Researcher: The target is a type II toxin-antitoxin system RelE/ParE family toxin from Pseudomonadota: MSVFKTKLFHDWQKKEDIPDKSLCSAIDEMSRGLIDANLGGGLVKKRIARPGAGKSSGFRTLLATNKNDKWFFVYGFAKNDRDNIENQEIQALKKLAAVLLGMDVIAINKLLADKELKEICKYEK

The starting binder is a nanobody, numbered sequentially: QVQLVESGGGLVQAGGSLRLSCAASGNKSSIQARGWYRQTPGSQRELVATIFQFASVNAGNTNYVDSVKGRFTISGDNAKNTVYLQMSSLKPEDTAVYYCNLFSFESGTMRFYFYWGQGTQVTVSS

Computed backbone of the complex, before any changes:
């Protein structure tokens, strides 16, 4: 199982002070079928709770996934910053999901080297 | 500030070809959709073709409206920050103002925005 985040997601994650551990716990839940919404096109939505805050102030994340061995965090927002994502933004993120899920290992490694992707939740070898 | 400049429009006989170009400046996003739309007087702007780009992966997620499939091809040149619409087998029904479009992520706002060119006229005579 390989878990990645885009640079765009990483920058948002750092601004919101979300630890990678919270993302990896969400991956474990989603691998067991606990997904908050399936948006189609390989795009799924997952809530991540904000430490020390009530349920109403949590985070929403969007991922590209084949629901198996590939998981890419691509976008996120705090619920108090916006209620929902506009349809044209969802359509753009679905196109991003298609690109990410269609990449071979050479393309993934190039994006890791260029820092457009970061790998997380690595299992020790 | 993002700016889009179209070129390549004009008058052409039915069955002819044109290539439209759209150069972008001021765009720094690694996540973007580029495209072409067209509009006739009294109608809404219609999608013609789109191409999606993520960083150095520039391929190949293209979409076309059915009426242009097999006749129009969208492509990009990242070095020039330019997208093209190659139009072949042109019909009088293709007569319109063609607008290029950029839909890109702006990291400072964490939002996606539309940007539009000024438009270029394509006229196909019968």
């Amino acid at each position: 199982m390989s878990v990645f985040k885009t640079k765009l997601f990483h920058d948002w994650q750092k601004k919101e002070d979300i630890p990678d551990k919270s993302l990896c716990s969400a991956i474990d839940e989603m691998s067991r079928g606990l997904i908050d919404a399936n948006l189609g096109g390989g795009l799924v939505k997952k809530r991540i709770a904000r430490p020390g805050a009530g349920k109403s102030s949590g985070f929403r994340t969007l991922l590209a996934t084949n629901k198996n061995d590939k998981w890419f965090f691509v976008y996120g927002f705090a619920k108090n910053d916006r209620d929902n994502i506009e349809n044209q933004e969802i359509q753009a993120l679905k196109k991003l999901a298609a690109v990410l899920l269609g990449m071979d290992v050479i393309a993934i490694n190039k994006l890791l080297a260029d820092k457009e992707l970061k790998e997380i939740c690595k299992y020790e070898k | 500030q993002v700016q889009l400049v179209e070129s390549g429009g004009g008058l052409v006989q039915a069955g002819g070809s044109l290539r439209l170009s759209c150069a972008a400046s001021g765009n720094k996003s690694s996540i973007q959709a580029r495209g072409w739309y067209r509009q006739t007087p009294g109608s809404q702007r219609e999608l013609v073709a789109t191409i999606f780009q993520f960083a150095s992966v520039n391929a190949g997620n293209t979409n076309y409206v059915d009426s242009v499939k097999g006749r129009f091809t969208i492509s990009g040149d990242n070095a020039k920050n330019t997208v093209y619409l190659q139009m072949s087998s042109l019909k009088p029904e293709d007569t319109a103002v063609y607008y290029c479009n950029l839909f890109s992520f702006e990291s400072g706002t964490m939002r996606f925005y539309f940007y539009w060119g000024q438009g270029t006229q394509v006229t196909v005579s019968s």

How does it sit?

Modeller: Its CDR1 and CDR2 cover a greasy, mostly helical patch including the target's Leu8, Leu96, Val99 and Leu111. CDR3 lies along the target's Trp12, Tyr75 and the helix from Gln88 to Leu93. All structures and outcomes here are computed, with each effect drawn from comparing predicted interfaces rather than from measurement.

Researcher: Tighter or looser binding after F54A?

Modeller: Far looser, by prediction. In CDR2, Phe54 rests against the target's Leu96, Val99, Leu100 and Leu111. With alanine, no reliable pose emerges, probably because a methyl group cannot cover that hydrophobic cluster.

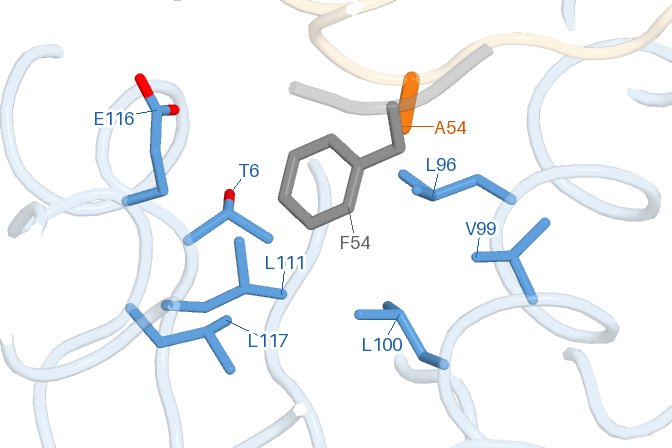
F54A overlaid on the earlier pose near target Leu96, Val99, Leu100 and Leu111, with the old side chain gray, the new orange and target residues blue. Throughout, dashed lines are the polar contacts of just the one model drawn; a bond that most other predictions lack is treated as absent in the text.

Researcher: Does the binder attach better after S30G/I31L?

Modeller: No, it is predicted to attach much less well. In CDR1, Ser30 hydrogen-bonds to the target's Glu116, and Ile31 meets its Leu8 and Leu96. Glycine lacks the hydroxyl, and leucine, branched differently, only grazes Leu8. Either loss could be responsible.

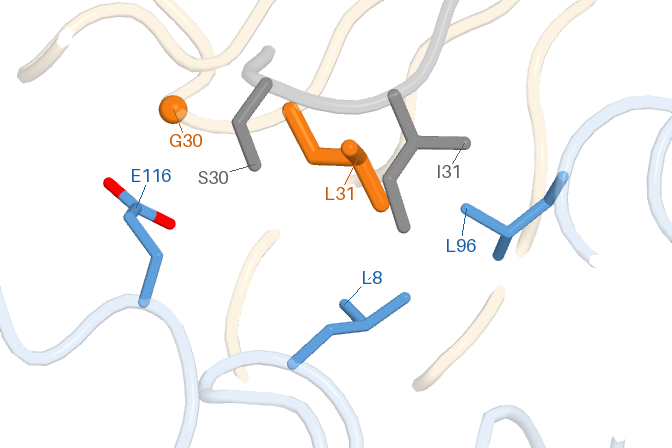
S30G/I31L with target Leu8, Leu96 and Glu116.

Researcher: Would F52W tighten or loosen the grip?

Modeller: Loosen it greatly, the prediction says. Phe52 in CDR2 lies against the target's Lys95, Leu96 and Val99. Tryptophan leaves the placement uncertain, perhaps because its double ring is too large there.

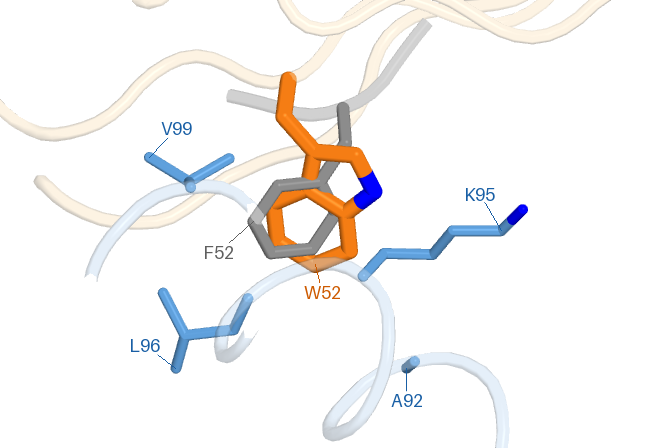
F52W with target Ala92, Lys95, Leu96 and Val99.

Researcher: Does F52L damage the interface?

Modeller: Yes, predicted binding suffers badly, again without a dependable pose. Leucine is hydrophobic but smaller and not flat, so shape seems to matter as well as greasiness.

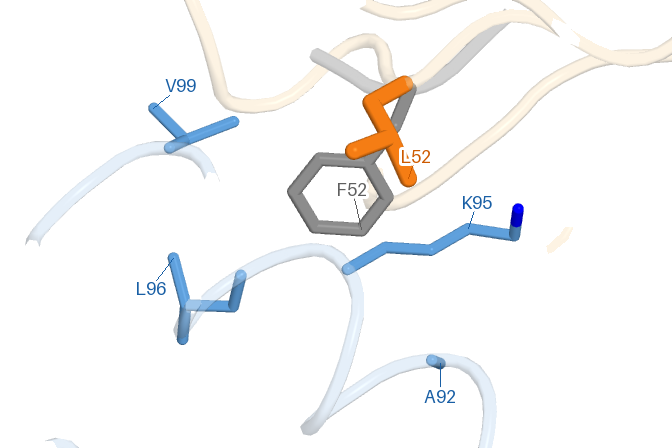
F52L overlaid on the earlier pose beside target Lys95, Leu96 and Val99.

Researcher: Is F105L an upgrade?

Modeller: Yes, a predicted upgrade, and it becomes the incumbent. In CDR3, leucine keeps the ring's contacts with the target's Leu8 and Tyr75. The binder's Phe54 now reaches target Thr6, its Ser107 meets Leu8, and its Arg111 hydrogen-bonds to the backbone of Asp81. A smaller side chain may let the loops settle closer.

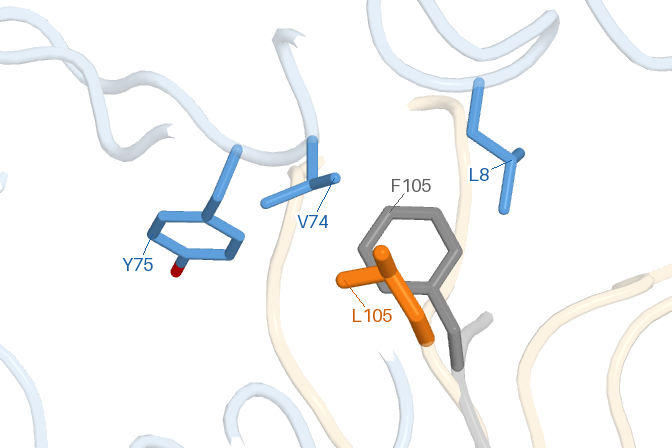
F105L with target Leu8, Val74 and Tyr75.

Researcher: Is binding diminished in the G108K variant?

Modeller: No, modelled binding is about the same, so the incumbent stays. This CDR3 position hydrogen-bonds to the target's Lys15 through its backbone, which lysine does equally well.

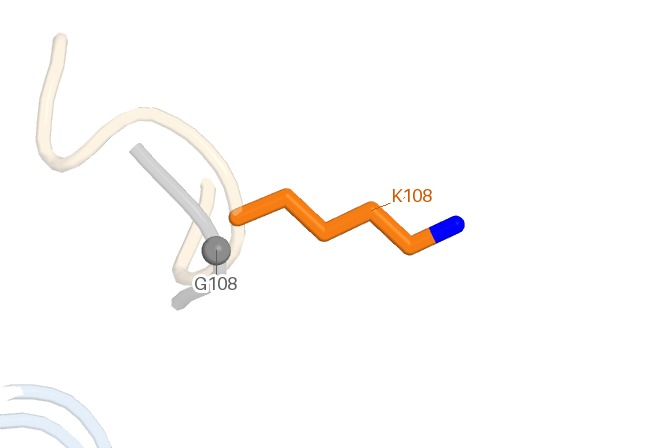
G108K, with no target residue near enough to draw.

Researcher: Tighter or looser after F103S/S107V?

Modeller: Much looser, as computed. Phe103 in CDR3 leans on the target's Gln88, Glu89 and Ala92, whereas serine makes no lasting contact, and the binder shifts. Valine at 107 still meets the target's Leu8. The missing ring is the likelier cause, though the pair cannot be separated.

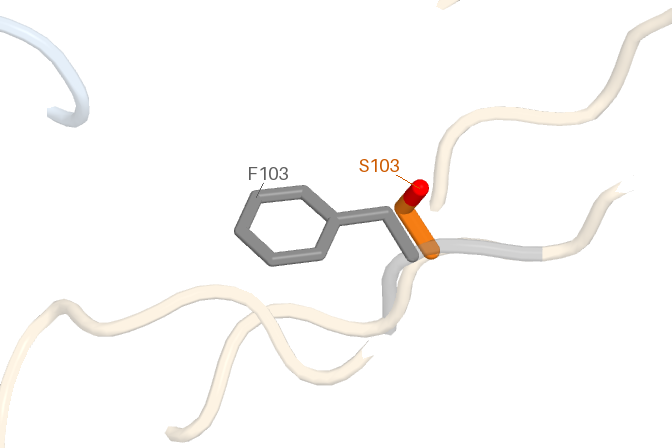
F103S, with the old binder overlaid on the new pose and no target residue near enough to draw.

Researcher: Does it attach better with F103R/G108L?

Modeller: No, predicted attachment is far poorer. Arginine only brushes the target's Gln88 and Ala92, and forms no salt bridge with Glu89. Leucine at 108 keeps the backbone bond to the target's Lys15 and adds contact with it. Again I suspect the lost ring, without proof.

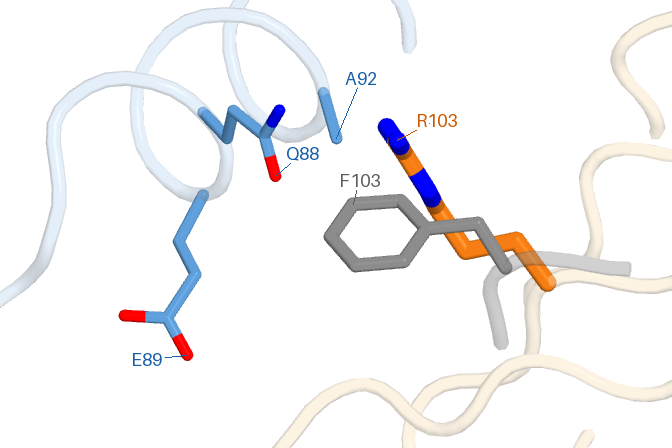
F103R with target Gln88, Glu89 and Ala92.

Researcher: What would F52G/S56M do to the grip?

Modeller: Loosen it sharply, in the model. Glycine gives up Phe52's contacts, apart from a trace with the target's Val99. Ser56 in CDR2 skims the target's Lys110, Leu111 and Asp114, but methionine finds no stable partner. The binder moves, plausibly because a hollow opens at 52.

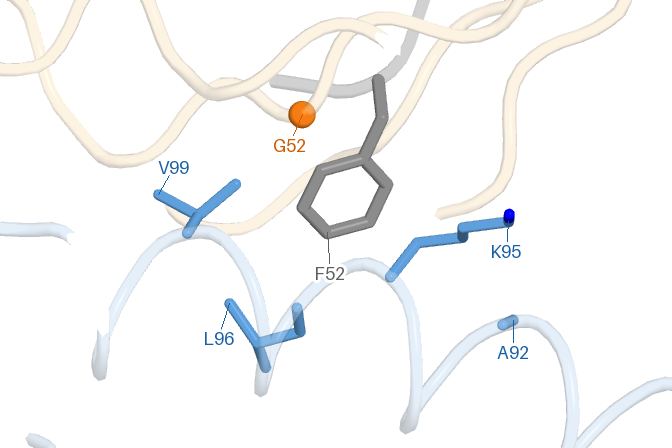
F52G with target Ala92, Lys95, Leu96 and Val99.

Researcher: Does S29N/F112Y harm the interface?

Modeller: Yes, binding is expected to suffer severely, and no trustworthy pose remains. Ser29 in CDR1 hardly meets the target's Leu8, while Phe112 in CDR3 nestles against its Glu89, Ala92 and Leu93. Tyrosine's hydroxyl may fit poorly there, though the asparagine could contribute.

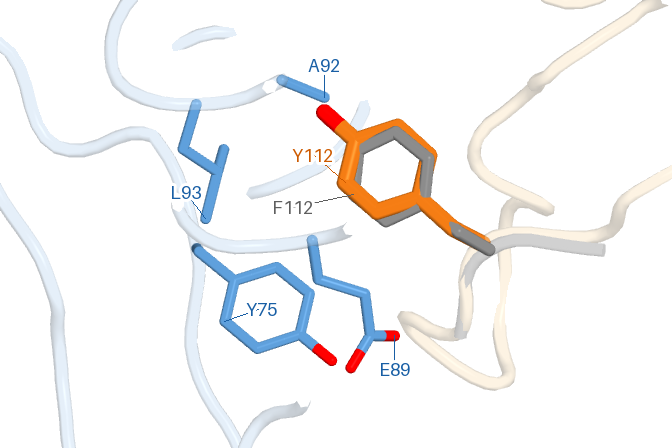
F112Y with target Tyr75, Glu89, Ala92 and Leu93.

Researcher: Is L105Y an upgrade?

Modeller: No, a large predicted downgrade. Leucine's fit against the target's Leu8 and Tyr75 gives way to an uncertain placement. Phenylalanine already trails leucine here, so a ring with an added hydroxyl probably worsens the crowding.

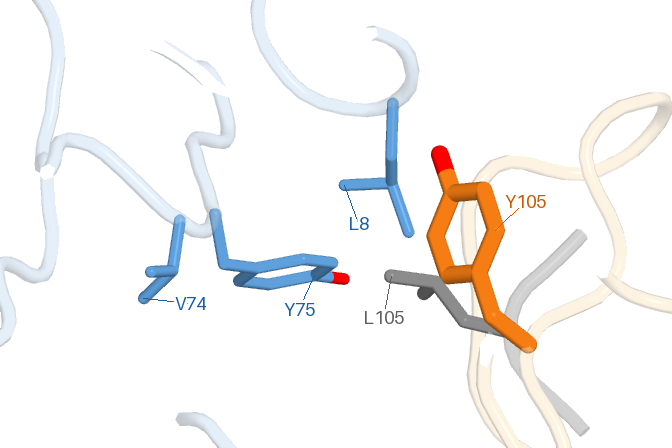
L105Y with target Leu8, Val74 and Tyr75.

Researcher: Is binding diminished with F112K?

Modeller: Yes, greatly diminished in the prediction. Lysine loses both the ring's packing and the backbone hydrogen bond to the target's Glu89, and the binder's Phe103 slips off Glu89 and Ala92. An opposite charge apparently cannot replace a nonpolar fit.

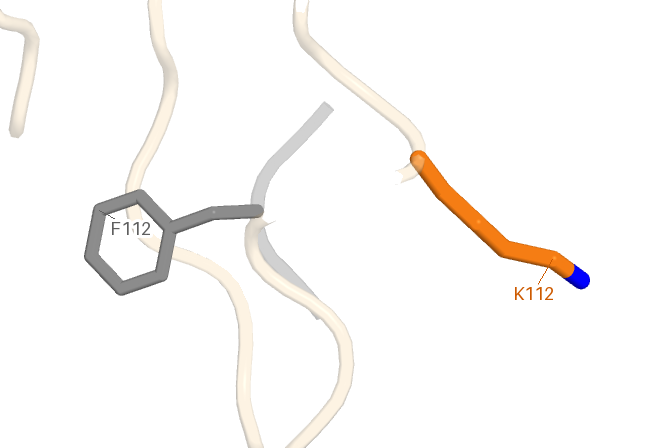
F112K, with the old binder overlaid on the new pose and no target residue near enough to draw.

Researcher: Tighter or looser with S56V?

Modeller: Looser, by prediction. Valine drops serine's faint contacts with the target's Lys110, Leu111 and Asp114, and the neighbouring binder Val57 leaves target Val99. CDR3 both gains and loses contacts. Valine may disturb CDR2's shape, but the contacts give no clear cause.

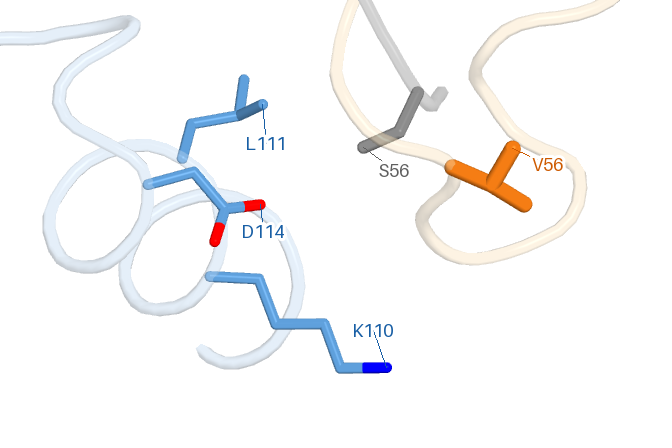
S56V with target Lys110, Leu111 and Asp114.

Researcher: Does it attach better after F52Y/S107G?

Modeller: No, modelled attachment is much weaker. Tyrosine keeps the target's Lys95 and Val99 but loses Leu96, while glycine at 107 only grazes its Leu8 and Trp12. The hydroxyl may displace the ring, though both substitutions thin the packing.

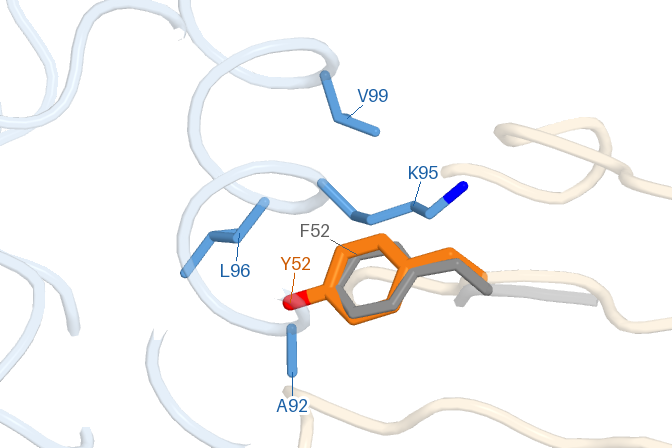
F52Y with target Ala92, Lys95, Leu96 and Val99.

Researcher: Would L105W/M110W tighten or loosen the grip?

Modeller: Loosen it drastically, as predicted, with no credible pose. Leu105 and Met110 in CDR3 both touch the target's Tyr75, and Met110 also meets Trp12 and bonds to Tyr75 through its backbone. Two tryptophans probably overfill that shared space.

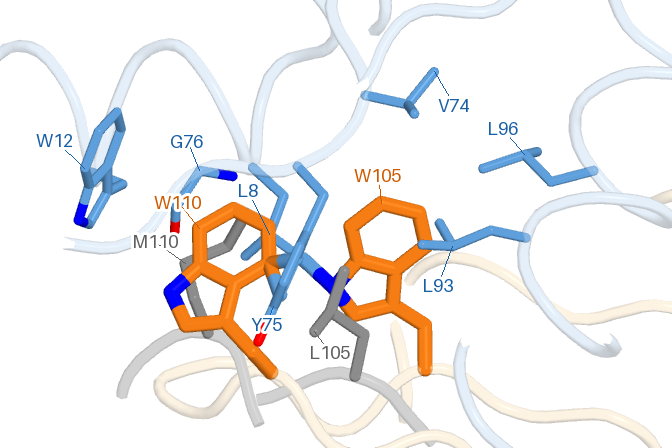
L105W/M110W with target Leu8, Trp12, Tyr75 and Gly76.

Researcher: Does S30D/F52Q damage the interface?

Modeller: Yes, computed binding suffers heavily and the binder repositions. Aspartate loses Ser30's hydrogen bond to the target's Glu116, and their like charges may repel. Polar glutamine at 52 retains only the target's Val99. Either could explain it.

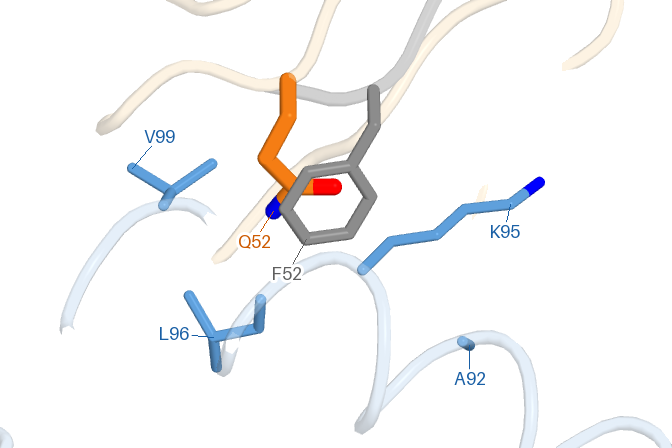
F52Q with target Ala92, Lys95, Leu96 and Val99.

Researcher: Is F52L/F114N an upgrade?

Modeller: No, a predicted downgrade. This time leucine holds the target's Lys95, Leu96 and Val99, but the binder's Val57 loses Val99. Phe114 in CDR3 rests on the target's Gln88, which asparagine scarcely reaches. The drop is milder than with F52L alone, but the designs also differ at 105, so asparagine cannot be credited.

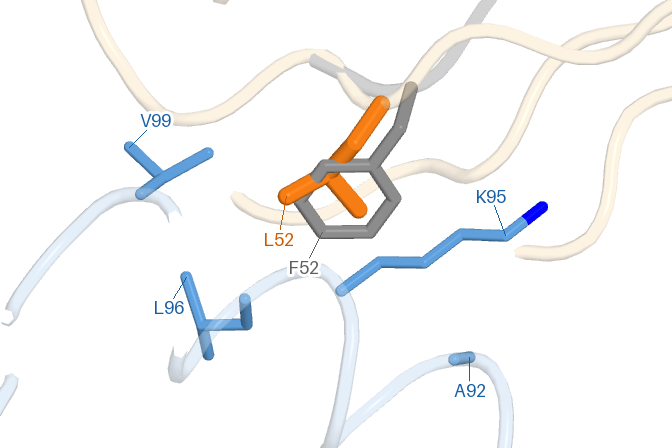
F52L with target Ala92, Lys95, Leu96 and Val99.

Researcher: Is binding diminished in the L105M/F114N variant?

Modeller: No, it is predicted to be enhanced, and this candidate becomes the incumbent. Methionine keeps the target's Leu8 and Tyr75, and Asn114 now hydrogen-bonds to its Gln88. The binder's Phe52 gains target Ala92 and its Met110 gains Leu8 and Phe9, although its Ser107 leaves Leu8 and Gly108 loses Lys15. A flexible chain and an amide partner may both help, but neither is isolated.

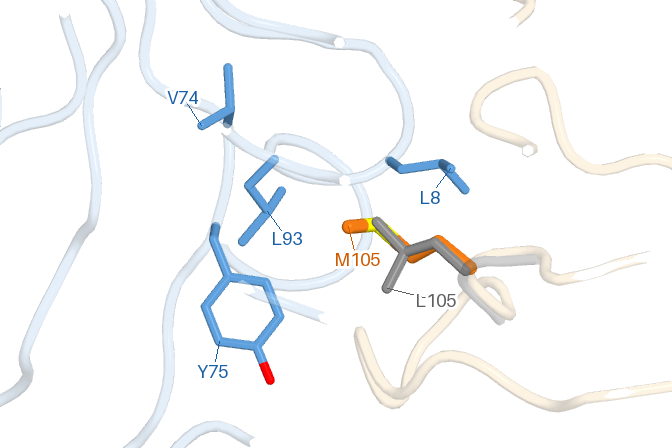
L105M with target Leu8, Val74, Tyr75 and Leu93.

Researcher: Which design is best overall?

Modeller: That one, which differs from the start by F105M/F114N. Its interface is confidently modelled and its predicted binding is far better than the starting design's: QVQLVESGGGLVQAGGSLRLSCAASGNKSSIQARGWYRQTPGSQRELVATIFQFASVNAGNTNYVDSVKGRFTISGDNAKNTVYLQMSSLKPEDTAVYYCNLFSMESGTMRFYNYWGQGTQVTVSS

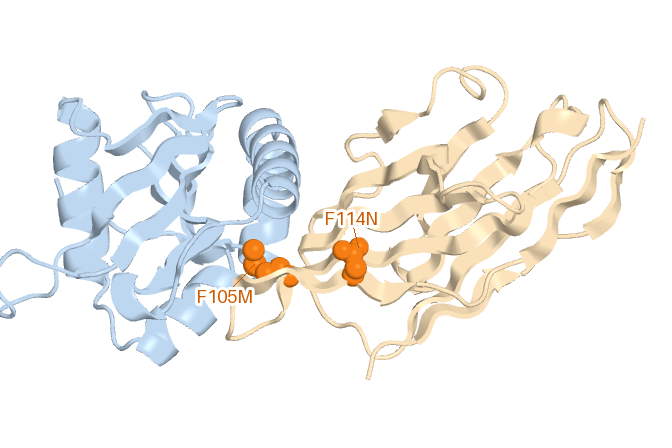
The final complex, with the target pale blue, the binder pale orange and side chains that differ from the start as orange spheres.

Researcher: So what does this target want from a binder?

Modeller: The predictions favor well-fitted hydrophobic side chains. Phenylalanines at binder positions 52 and 54 cover the patch around the target's Leu96 and Val99, and those at 103 and 112 line its helix around Glu89 and Ala92. Position 105 prefers a non-aromatic chain, leucine or methionine, against target Leu8 and Tyr75, with binder Met110 alongside.

At the edges, the best design keeps Ile31 and Ser56, and has hydrogen bonds from Ser30, Ser107 and Asn114 to the target's Glu116, Asp11 and Gln88, respectively. Binder position 108 tolerates lysine.

The predictions argue against shrinking the four phenylalanines or making them polar or charged, against larger rings at 52 or 105, and against valine at 56. Much of the evidence for 30, 31, 103, 110 and 114 comes from paired substitutions, so those preferences are less certain.